Target: ArsR/SmtB family transcription factor from the Terrabacteria group (possibly one domain of it): MALAVRLKALADPTRLQLLAYLLAQPNQEACTCDLAPIVKLSEPTVSHHLKKLETSGILTKERHGMSVHYRVVPEAIHAIARTLDAGTLDLSGVL
Starting nanobody, with residues numbered sequentially along the chain: EVQLVESGGGVVQPGGSLRLSCVASRILGILSVTAWYRQTPGNQRDWLATIVGLGFTGYADSVKGRFTVSRDNAKNTVYLQMNSLRPEDTALYYCRDEIRDYWGQGTLVTVSS
Every binding label in this document rests on computed interface scores and computed structures, not on laboratory measurements.

## Mutant 1: D101Q

The binder bearing D101Q was predicted to engage the target far less tightly than the parent sequence, which at this point was the starting nanobody. Position 101 lies in CDR3, the third of the binder's variable loops. In the parent sequence, the aspartate there rested against H78, a histidine on one of the target's helices. With glutamine in its place, the model gave no trustworthy placement of the binder, so there are no new contacts to compare. The change removed a negative charge and lengthened the side chain, and the lost charge may have mattered beside a histidine. The parent sequence kept D101.

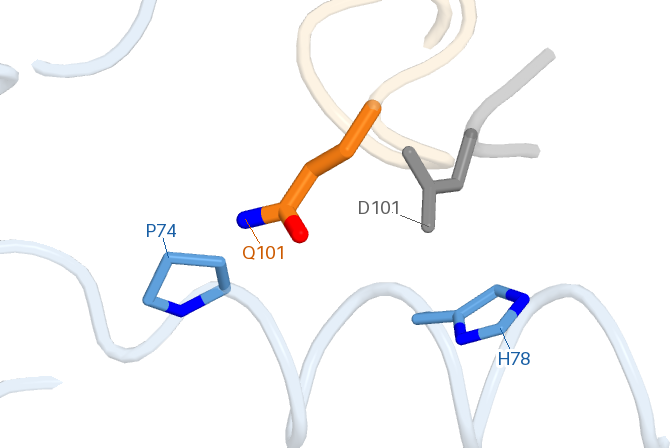
Close-up of D101Q near target residues P74 and H78, with the old side chain in gray, the new one in orange and the target's residues in blue. Each close-up shows one of several predicted models, with close polar atoms joined by dashes; some don't hold up in repeat predictions, and the text doesn't count them.

## Mutant 2: L31D

The way I see it, L31D was a large loss for predicted binding. Residue 31 is in CDR1, the first variable loop. The parent's leucine made only slight contact with the target's L16, so on paper there was little to lose. Even so, the aspartate version had no reliable predicted pose. A plausible reason is that a charged side chain is costly to place beside a greasy residue such as leucine, where it finds no partner to repay the water it gives up. The lesson is that a weak contact does not make a position tolerant of any side chain. L31 stayed in the parent sequence.

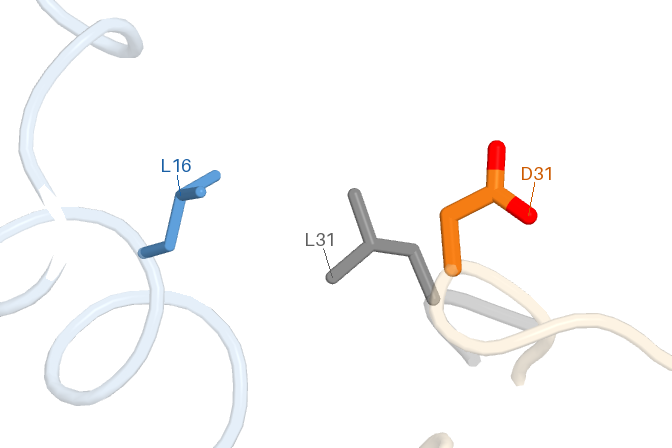
Close-up of L31D near target residue L16, with the mutant laid onto the earlier design's pose.

## Mutant 3: D101G

It was predicted binding to the target that was assessed for D101G, and this mutant came out far weaker than the parent sequence. The change returned to CDR3 position 101, where aspartate sat against the target's H78. Glycine has no side chain beyond a hydrogen, so both the charge and the means of touching H78 from this position were removed. The model again failed to settle on a dependable pose. Glycine also makes a backbone more flexible, but the simplest inference is the one that covers glutamine too: the acidic group was missing. The parent sequence was unchanged.

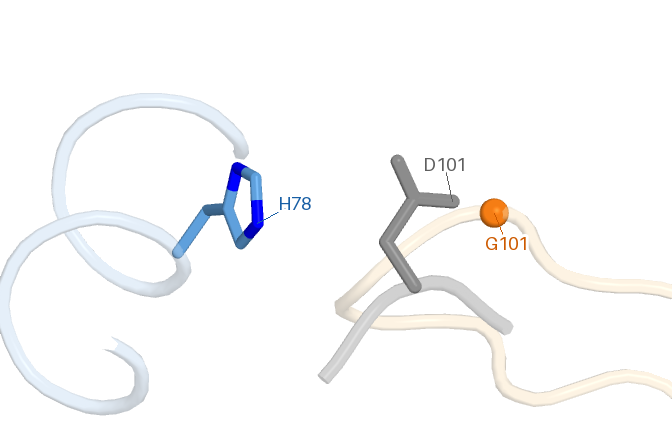
Close-up of D101G near target residue H78.

## Mutant 4: D101N

Scoring of D101N against the target placed it below the parent sequence, a plain predicted loss rather than a large one. Asparagine is nearly the same size and shape as aspartate but is neutral, which makes this a useful comparison at position 101. The parent's aspartate touched the target's H78; for asparagine, no confident arrangement was found. Because size was almost held constant, the result fits the idea that the negative charge was useful here. The milder penalty also suggests that keeping the shape softened the damage, though a single comparison cannot prove it. D101 remained in the parent sequence.

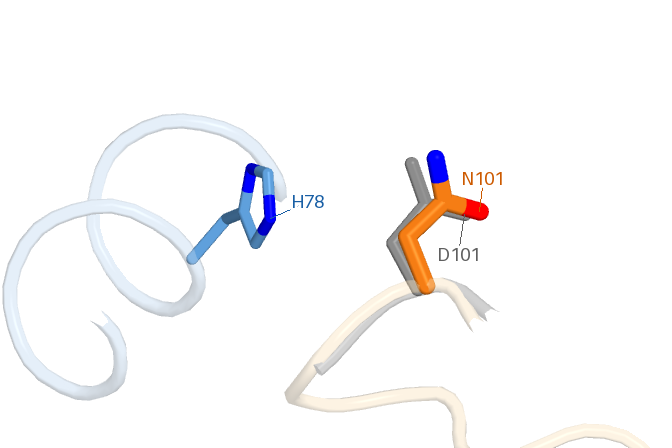
Close-up of D101N near target residue H78.

## Mutant 5: T57Y + E98T

Annotation for the binder: T57Y + E98T made it bind the target worse, by prediction, and the loss was plain. Two loops changed at once. In CDR2, the parent's T57 grazed the target's A24 and Q25, and tyrosine put a much larger aromatic ring there. In CDR3, E98 had made a hydrogen bond to the target's H78 through its backbone, and threonine replaced its acidic side chain with a small neutral one. The mutant had no well-defined pose, and since the changes were made together, the loss cannot be assigned to either. Neither was carried forward.

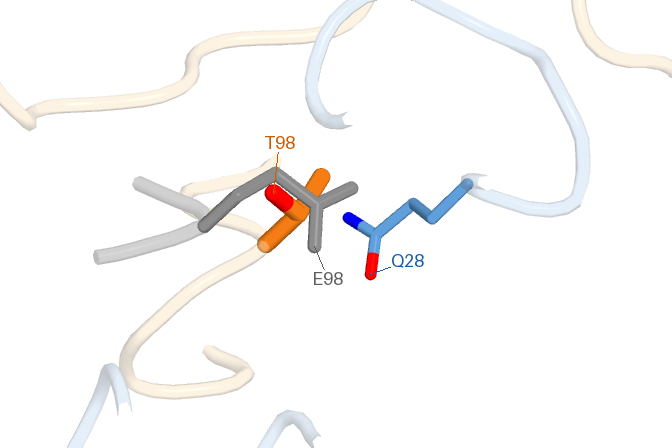
Close-up of E98T, one of the two changes, near target residue Q28.

## Mutant 6: F56M

The binder bearing F56M was predicted to engage the target more tightly than the parent sequence did. Residue 56 is in CDR2, where the parent's phenylalanine lay against the target's A20, Y21 and I38. Methionine held on to A20 and Y21 but exchanged I38 for A24. The whole binder also shifted in the model. L31 now reached the target's I77, while I99 and R100 both met H78. In return, V52 lost A20, E98 lost its backbone hydrogen bond to H78, and D101 moved off H78. Methionine's flexible, greasy chain may have allowed this resettling. M56 entered the parent sequence.

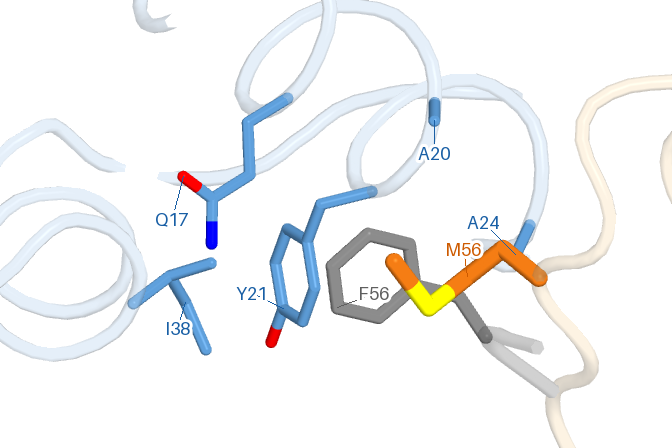
Close-up of F56M near target residues Q17, A20, Y21, A24 and I38.

## Mutant 7: E98H

The way I see it, E98H was a large loss for predicted binding. In the new parent sequence, with M56 in place, E98 in CDR3 made only faint contact with the target's Q28 and P74. Replacing it with histidine left the model without a pose worth trusting. The change swapped an acidic side chain for an aromatic ring that is at most weakly basic. Since the glutamate had so little contact to lose, the contacts do not explain why the penalty was large. E98 was retained.

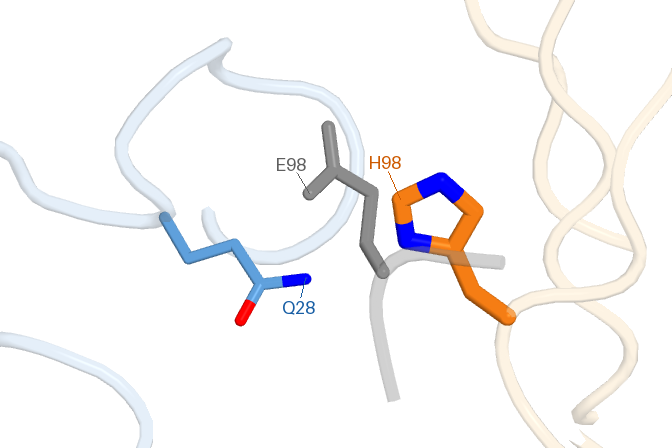
Close-up of E98H near target residue Q28.

## Mutant 8: E98H + I99V

It was predicted binding to the target that was assessed for E98H + I99V, and this mutant bound far less strongly than the parent sequence in the model. E98 had skimmed the target's Q28 and P74, whereas its neighbor I99 was properly seated against P74, I77 and H78. Valine is like isoleucine but one carbon shorter, so that half of the pair was a gentle change. No confident pose emerged. E98H had already fared just as badly alone in this same parent, so adding I99V did not rescue it, and the pair says little about valine itself. Both original residues stayed.

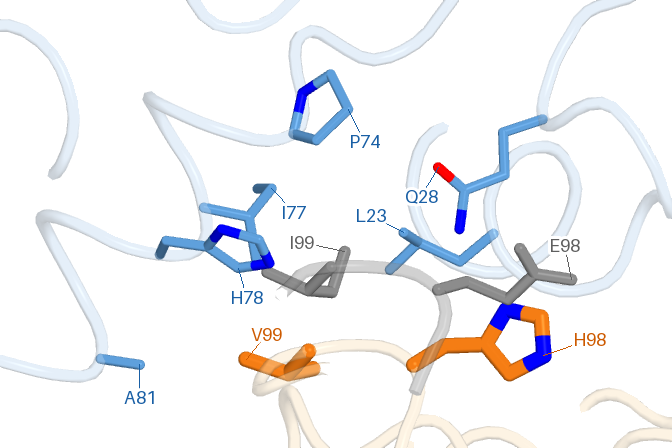
Close-up of I99V and E98H near target residues L23, Q28, P74, I77, H78 and A81.

## Mutant 9: M56F + I99V

Scoring of M56F + I99V against the target placed it below the parent sequence, a plain predicted loss. This time the model did return a pose. Phenylalanine at 56 recovered the contacts it had in the starting nanobody, with the target's A20, Y21 and I38, and V52 regained A20. On the CDR3 side, however, valine at 99 touched only I77, where isoleucine had also covered P74 and H78. L31 lost I77 and R100 lost H78. The shorter valine may have contributed, but the two changes were not separated here. The parent sequence kept M56 and I99.

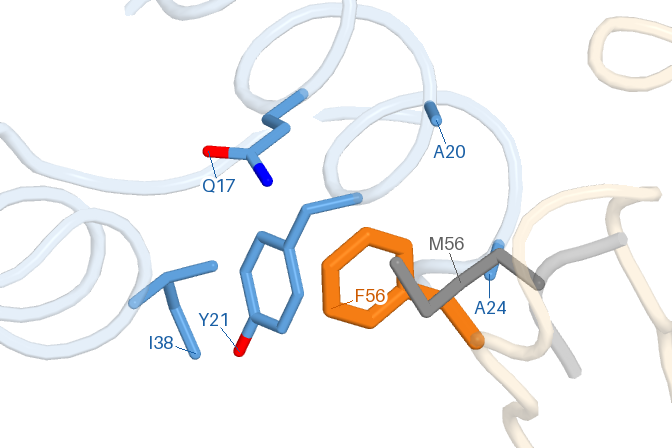
Close-up of M56F, one of the two changes, near target residues Q17, A20, Y21, A24 and I38.

## Mutant 10: V33A

Annotation for the binder: V33A made it bind the target far worse, by prediction. Residue 33 is in CDR1, and the parent's valine sat against L23, a leucine on a target helix. Alanine is still nonpolar but smaller, with less surface to offer that leucine. The model found no dependable pose for the mutant. Lost greasy contact is a reasonable suspicion, but only for this parent sequence, which still carried R100 in CDR3. V33 was kept for the time being.

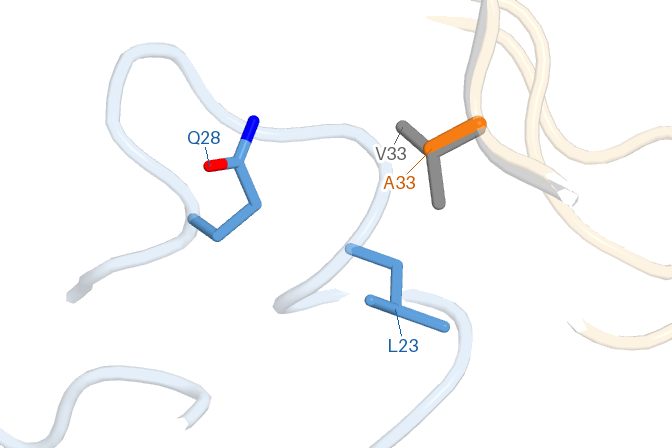
Close-up of V33A near target residues L23 and Q28, with the mutant laid onto the earlier design's pose.

## Mutant 11: V33A + R100S

The binder bearing V33A + R100S was predicted to engage the target more tightly than the parent sequence did. Alanine at 33 still met the target's L23. In CDR3, R100 had lain against H78, and the serine that replaced it just brushed that histidine. Elsewhere, E98 gained contact with the target's Q28. Exchanging a long, positively charged side chain for a small neutral one may have eased the fit around H78. Because V33A alone had scored far worse in the same parent, the benefit depended on the company it kept. R100S was never tried alone, so its own share is unknown. A33 and S100 both joined M56 in the parent sequence.

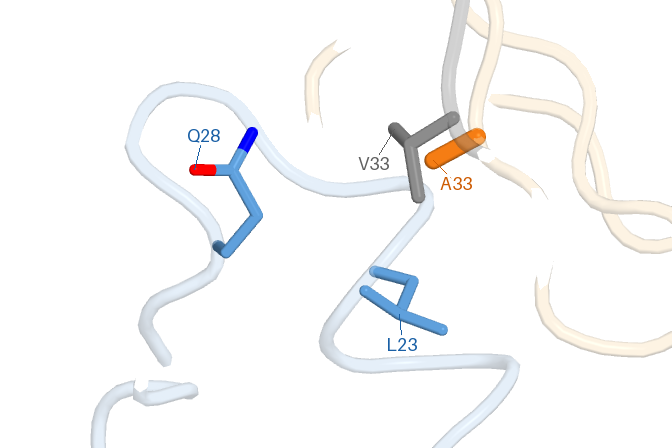
Close-up of V33A, one of the two changes, near target residues L23 and Q28.

## Mutant 12: I99V

The way I see it, I99V was a plain loss for predicted binding. Here the change stood alone, in the updated parent sequence. Isoleucine at 99 had touched the target's I77 and H78, and valine touched the same two residues. The one listed difference lay in CDR2, where M56 lost its contact with A24. Valine has one carbon fewer, so it may have filled the space near I77 less completely even though the named partners were unchanged. A contact list records who meets whom, not how well they fit. I99 stayed.

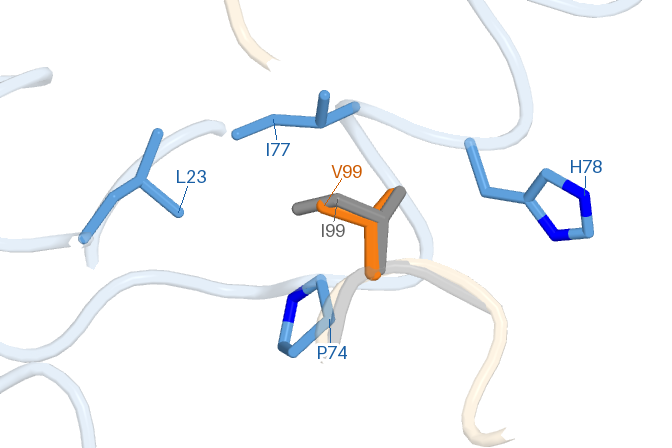
Close-up of I99V near target residues L23, P74, I77 and H78.

## Mutant 13: E98H

It was predicted binding to the target that was assessed for E98H, now in the parent sequence carrying M56, A33 and S100; the mutant bound less strongly, by a plain margin. Glutamate at 98 had rested against the target's Q28. Histidine kept Q28 and added P26, so this was a loss despite an extra contact. The absence of the acidic charge is one possible cause, though the listed contacts show no charged partner for it on the target. Read alongside the earlier attempt, histidine was unfavorable at 98 in both parents. E98 was retained.

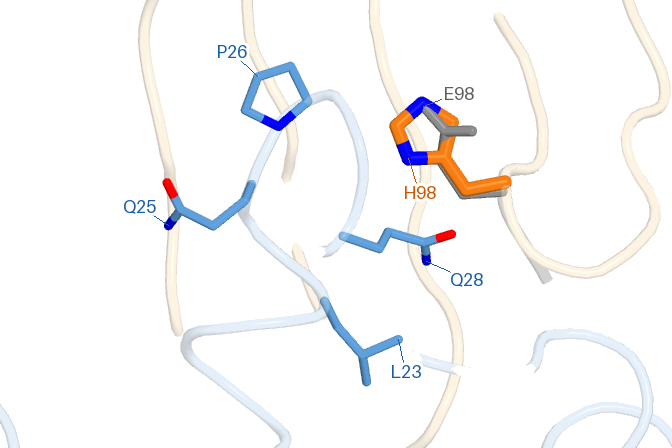
Close-up of E98H near target residues L23, Q25, P26 and Q28.

## Mutant 14: M56F

Scoring of M56F against the target placed it above the parent sequence, a plain predicted gain. The change restored the phenylalanine of the starting nanobody, but now beside A33 and S100. Methionine had touched the target's A20, Y21 and A24; phenylalanine touched Q17, A20, Y21 and I38. I99 also gained L23, while E98 gave up Q28. The broad, flat aromatic ring probably covered this greasy patch well once the neighboring loops had changed. Methionine had been favored at 56 in the earlier setting, so the better residue depended on its surroundings. The parent sequence now carried F56, A33 and S100.

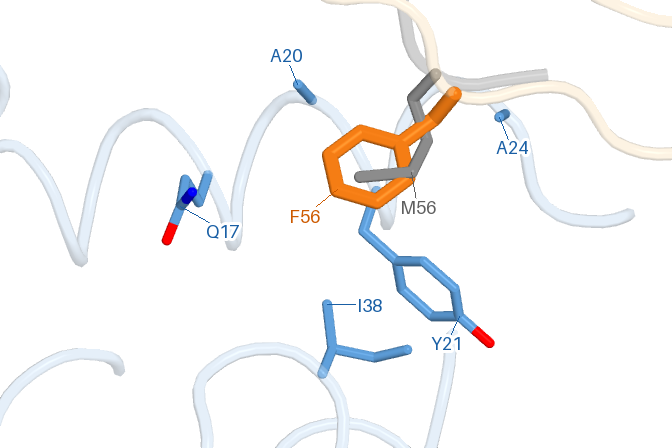
Close-up of M56F near target residues Q17, A20, Y21, A24 and I38.

## Mutant 15: V52T

Annotation for the binder: V52T made it bind the target far worse, by prediction. V52 in CDR2 was nestled against the target's A20, L23 and A24, all nonpolar. Threonine is close to valine in size and shape but replaces a methyl group with a hydroxyl. The model offered no reliable pose. With size nearly constant, the likeliest cause is polarity: a hydroxyl group had to be buried among greasy neighbors. V52 stayed in the parent sequence.

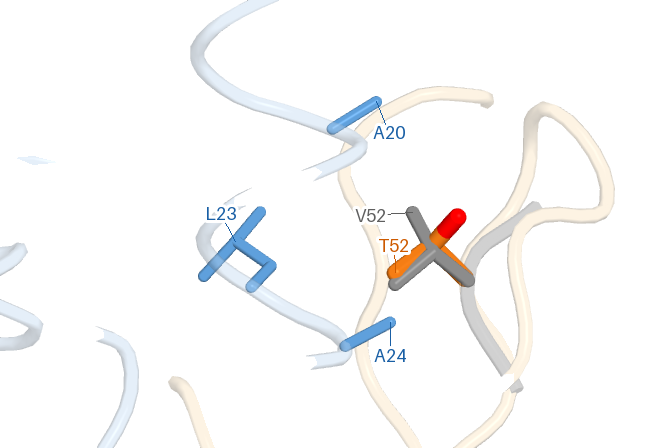
Close-up of V52T near target residues A20, L23 and A24.

## Mutant 16: T57I

The binder bearing T57I was predicted to engage the target far less tightly than the parent sequence did. T57, at the edge of the CDR2 contact area, only grazed the target's A24. Isoleucine is larger and fully nonpolar, and with it no confident pose was found. The extra bulk may have been hard to accommodate, which would also fit the poor showing of the mutant that included T57Y. The contacts alone cannot confirm this. T57 remained.

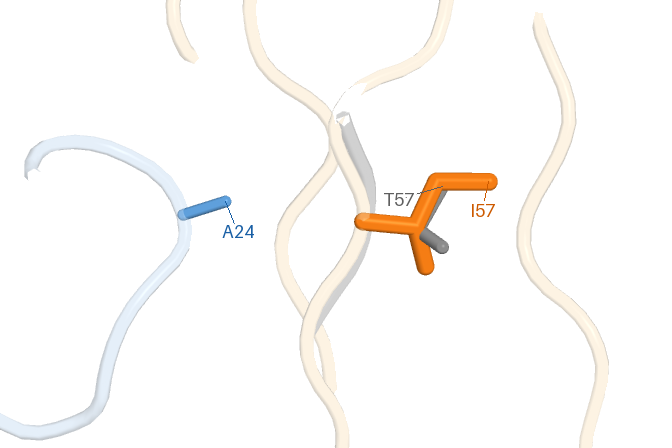
Close-up of T57I near target residue A24, with the mutant laid onto the earlier design's pose.

## Mutant 17: L54W

The way I see it, L54W was a large loss for predicted binding. Leucine at 54, also in CDR2, had been in contact with the target's Q17 and A20. Tryptophan is greasy too, but far bulkier, and the model could not place the mutant with confidence. Size is the natural suspect, since nonpolar character was largely preserved. More aromatic surface helps only where there is room for it. L54 was kept.

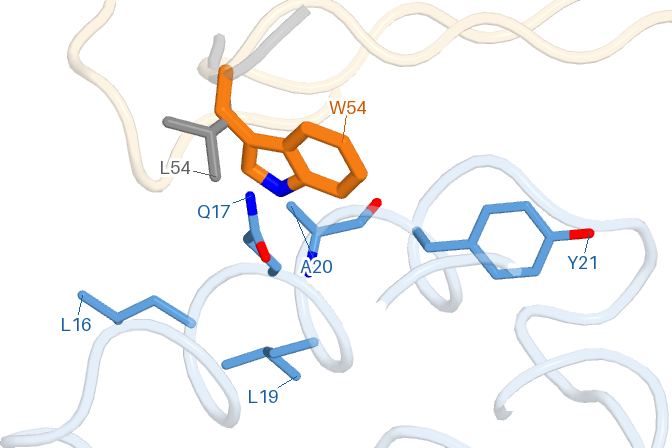
Close-up of L54W near target residues L16, Q17, L19, A20 and Y21, with the mutant laid onto the earlier design's pose.

## Mutant 18: F56W + I99W

It was predicted binding to the target that was assessed for F56W + I99W, and the mutant bound far less strongly than the parent sequence. Tryptophan at 56 kept the target's A20, Y21 and I38 but lost Q17. Tryptophan at 99 touched L19, L23, I77 and A81, giving up H78. The binder's E1 and E98 formed backbone hydrogen bonds to D85 and H78 respectively, while E1 lost its earlier hydrogen bond to H78, L31 lost L19 and S100 lost H78. Two bulky rings together may have disturbed a fit that had suited smaller side chains, though neither was tested alone. The parent sequence stood.

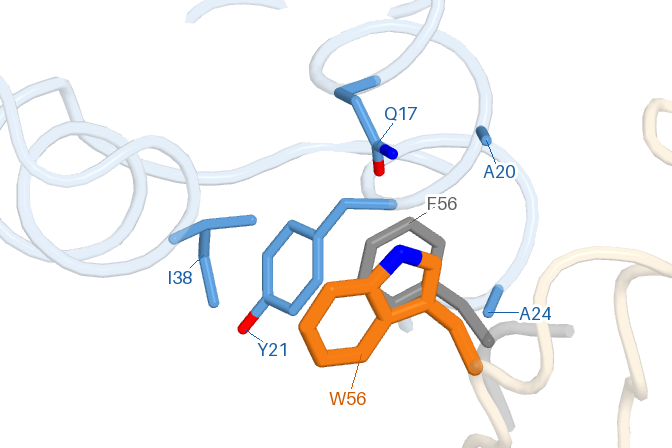
Close-up of F56W, one of the two changes, near target residues Q17, A20, Y21, A24 and I38.

## What this target wants from a binder

The best design overall was the parent sequence set by M56F. It differs from the starting nanobody only by V33A and R100S, since position 56 returned to phenylalanine. It was predicted to bind far better than the start, with moderate confidence in its modelled interface.
Final sequence: EVQLVESGGGVVQPGGSLRLSCVASRILGILSATAWYRQTPGNQRDWLATIVGLGFTGYADSVKGRFTVSRDNAKNTVYLQMNSLRPEDTALYYCRDEISDYWGQGTLVTVSS

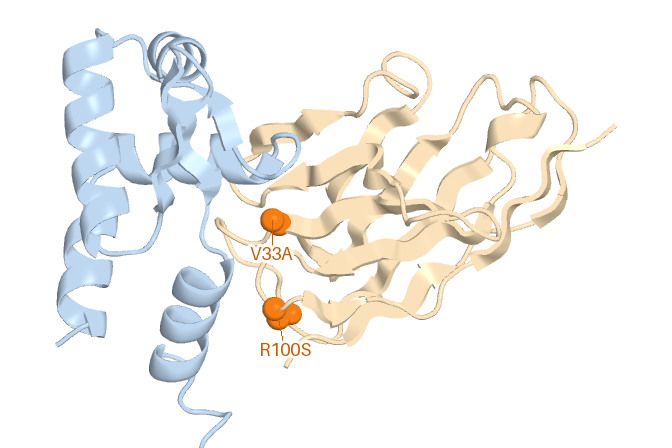
The whole final complex, with the target in pale blue, the binder in pale orange and the side chains that differ from the start shown as orange spheres.

The predictions favor a greasy CDR2 surface against the target's helical patch around A20, L23 and A24. V52 should stay nonpolar, and L54 should stay moderate in size. At 56, phenylalanine suits the final setting, although methionine did better in the original one. T57 is best left as it is, since isoleucine scored far worse and tyrosine was in a losing pair.

In CDR1, a small nonpolar residue at 33 can meet L23, but alanine was favored only together with R100S. L31 should not become aspartate.

In CDR3, I99 serves the region around I77 and H78. Valine lost alone and in pairs, and tryptophan lost as part of a pair. Serine at 100 is favored alongside A33. The acidic residues at 98 and 101 are worth keeping: histidine at 98 and every replacement tried at 101 scored worse, although position 101 was tested only in the starting background.

R26, which forms a modelled salt bridge with the target's D85, was never varied; nor were W47 and T50, which touch P26 and A24. Keeping them is a cautious default, not a tested lesson. Above all, the predictions advise against burying polar or charged groups in the greasy patch, against adding bulk where the fit is already close, and against judging a change apart from its neighbors.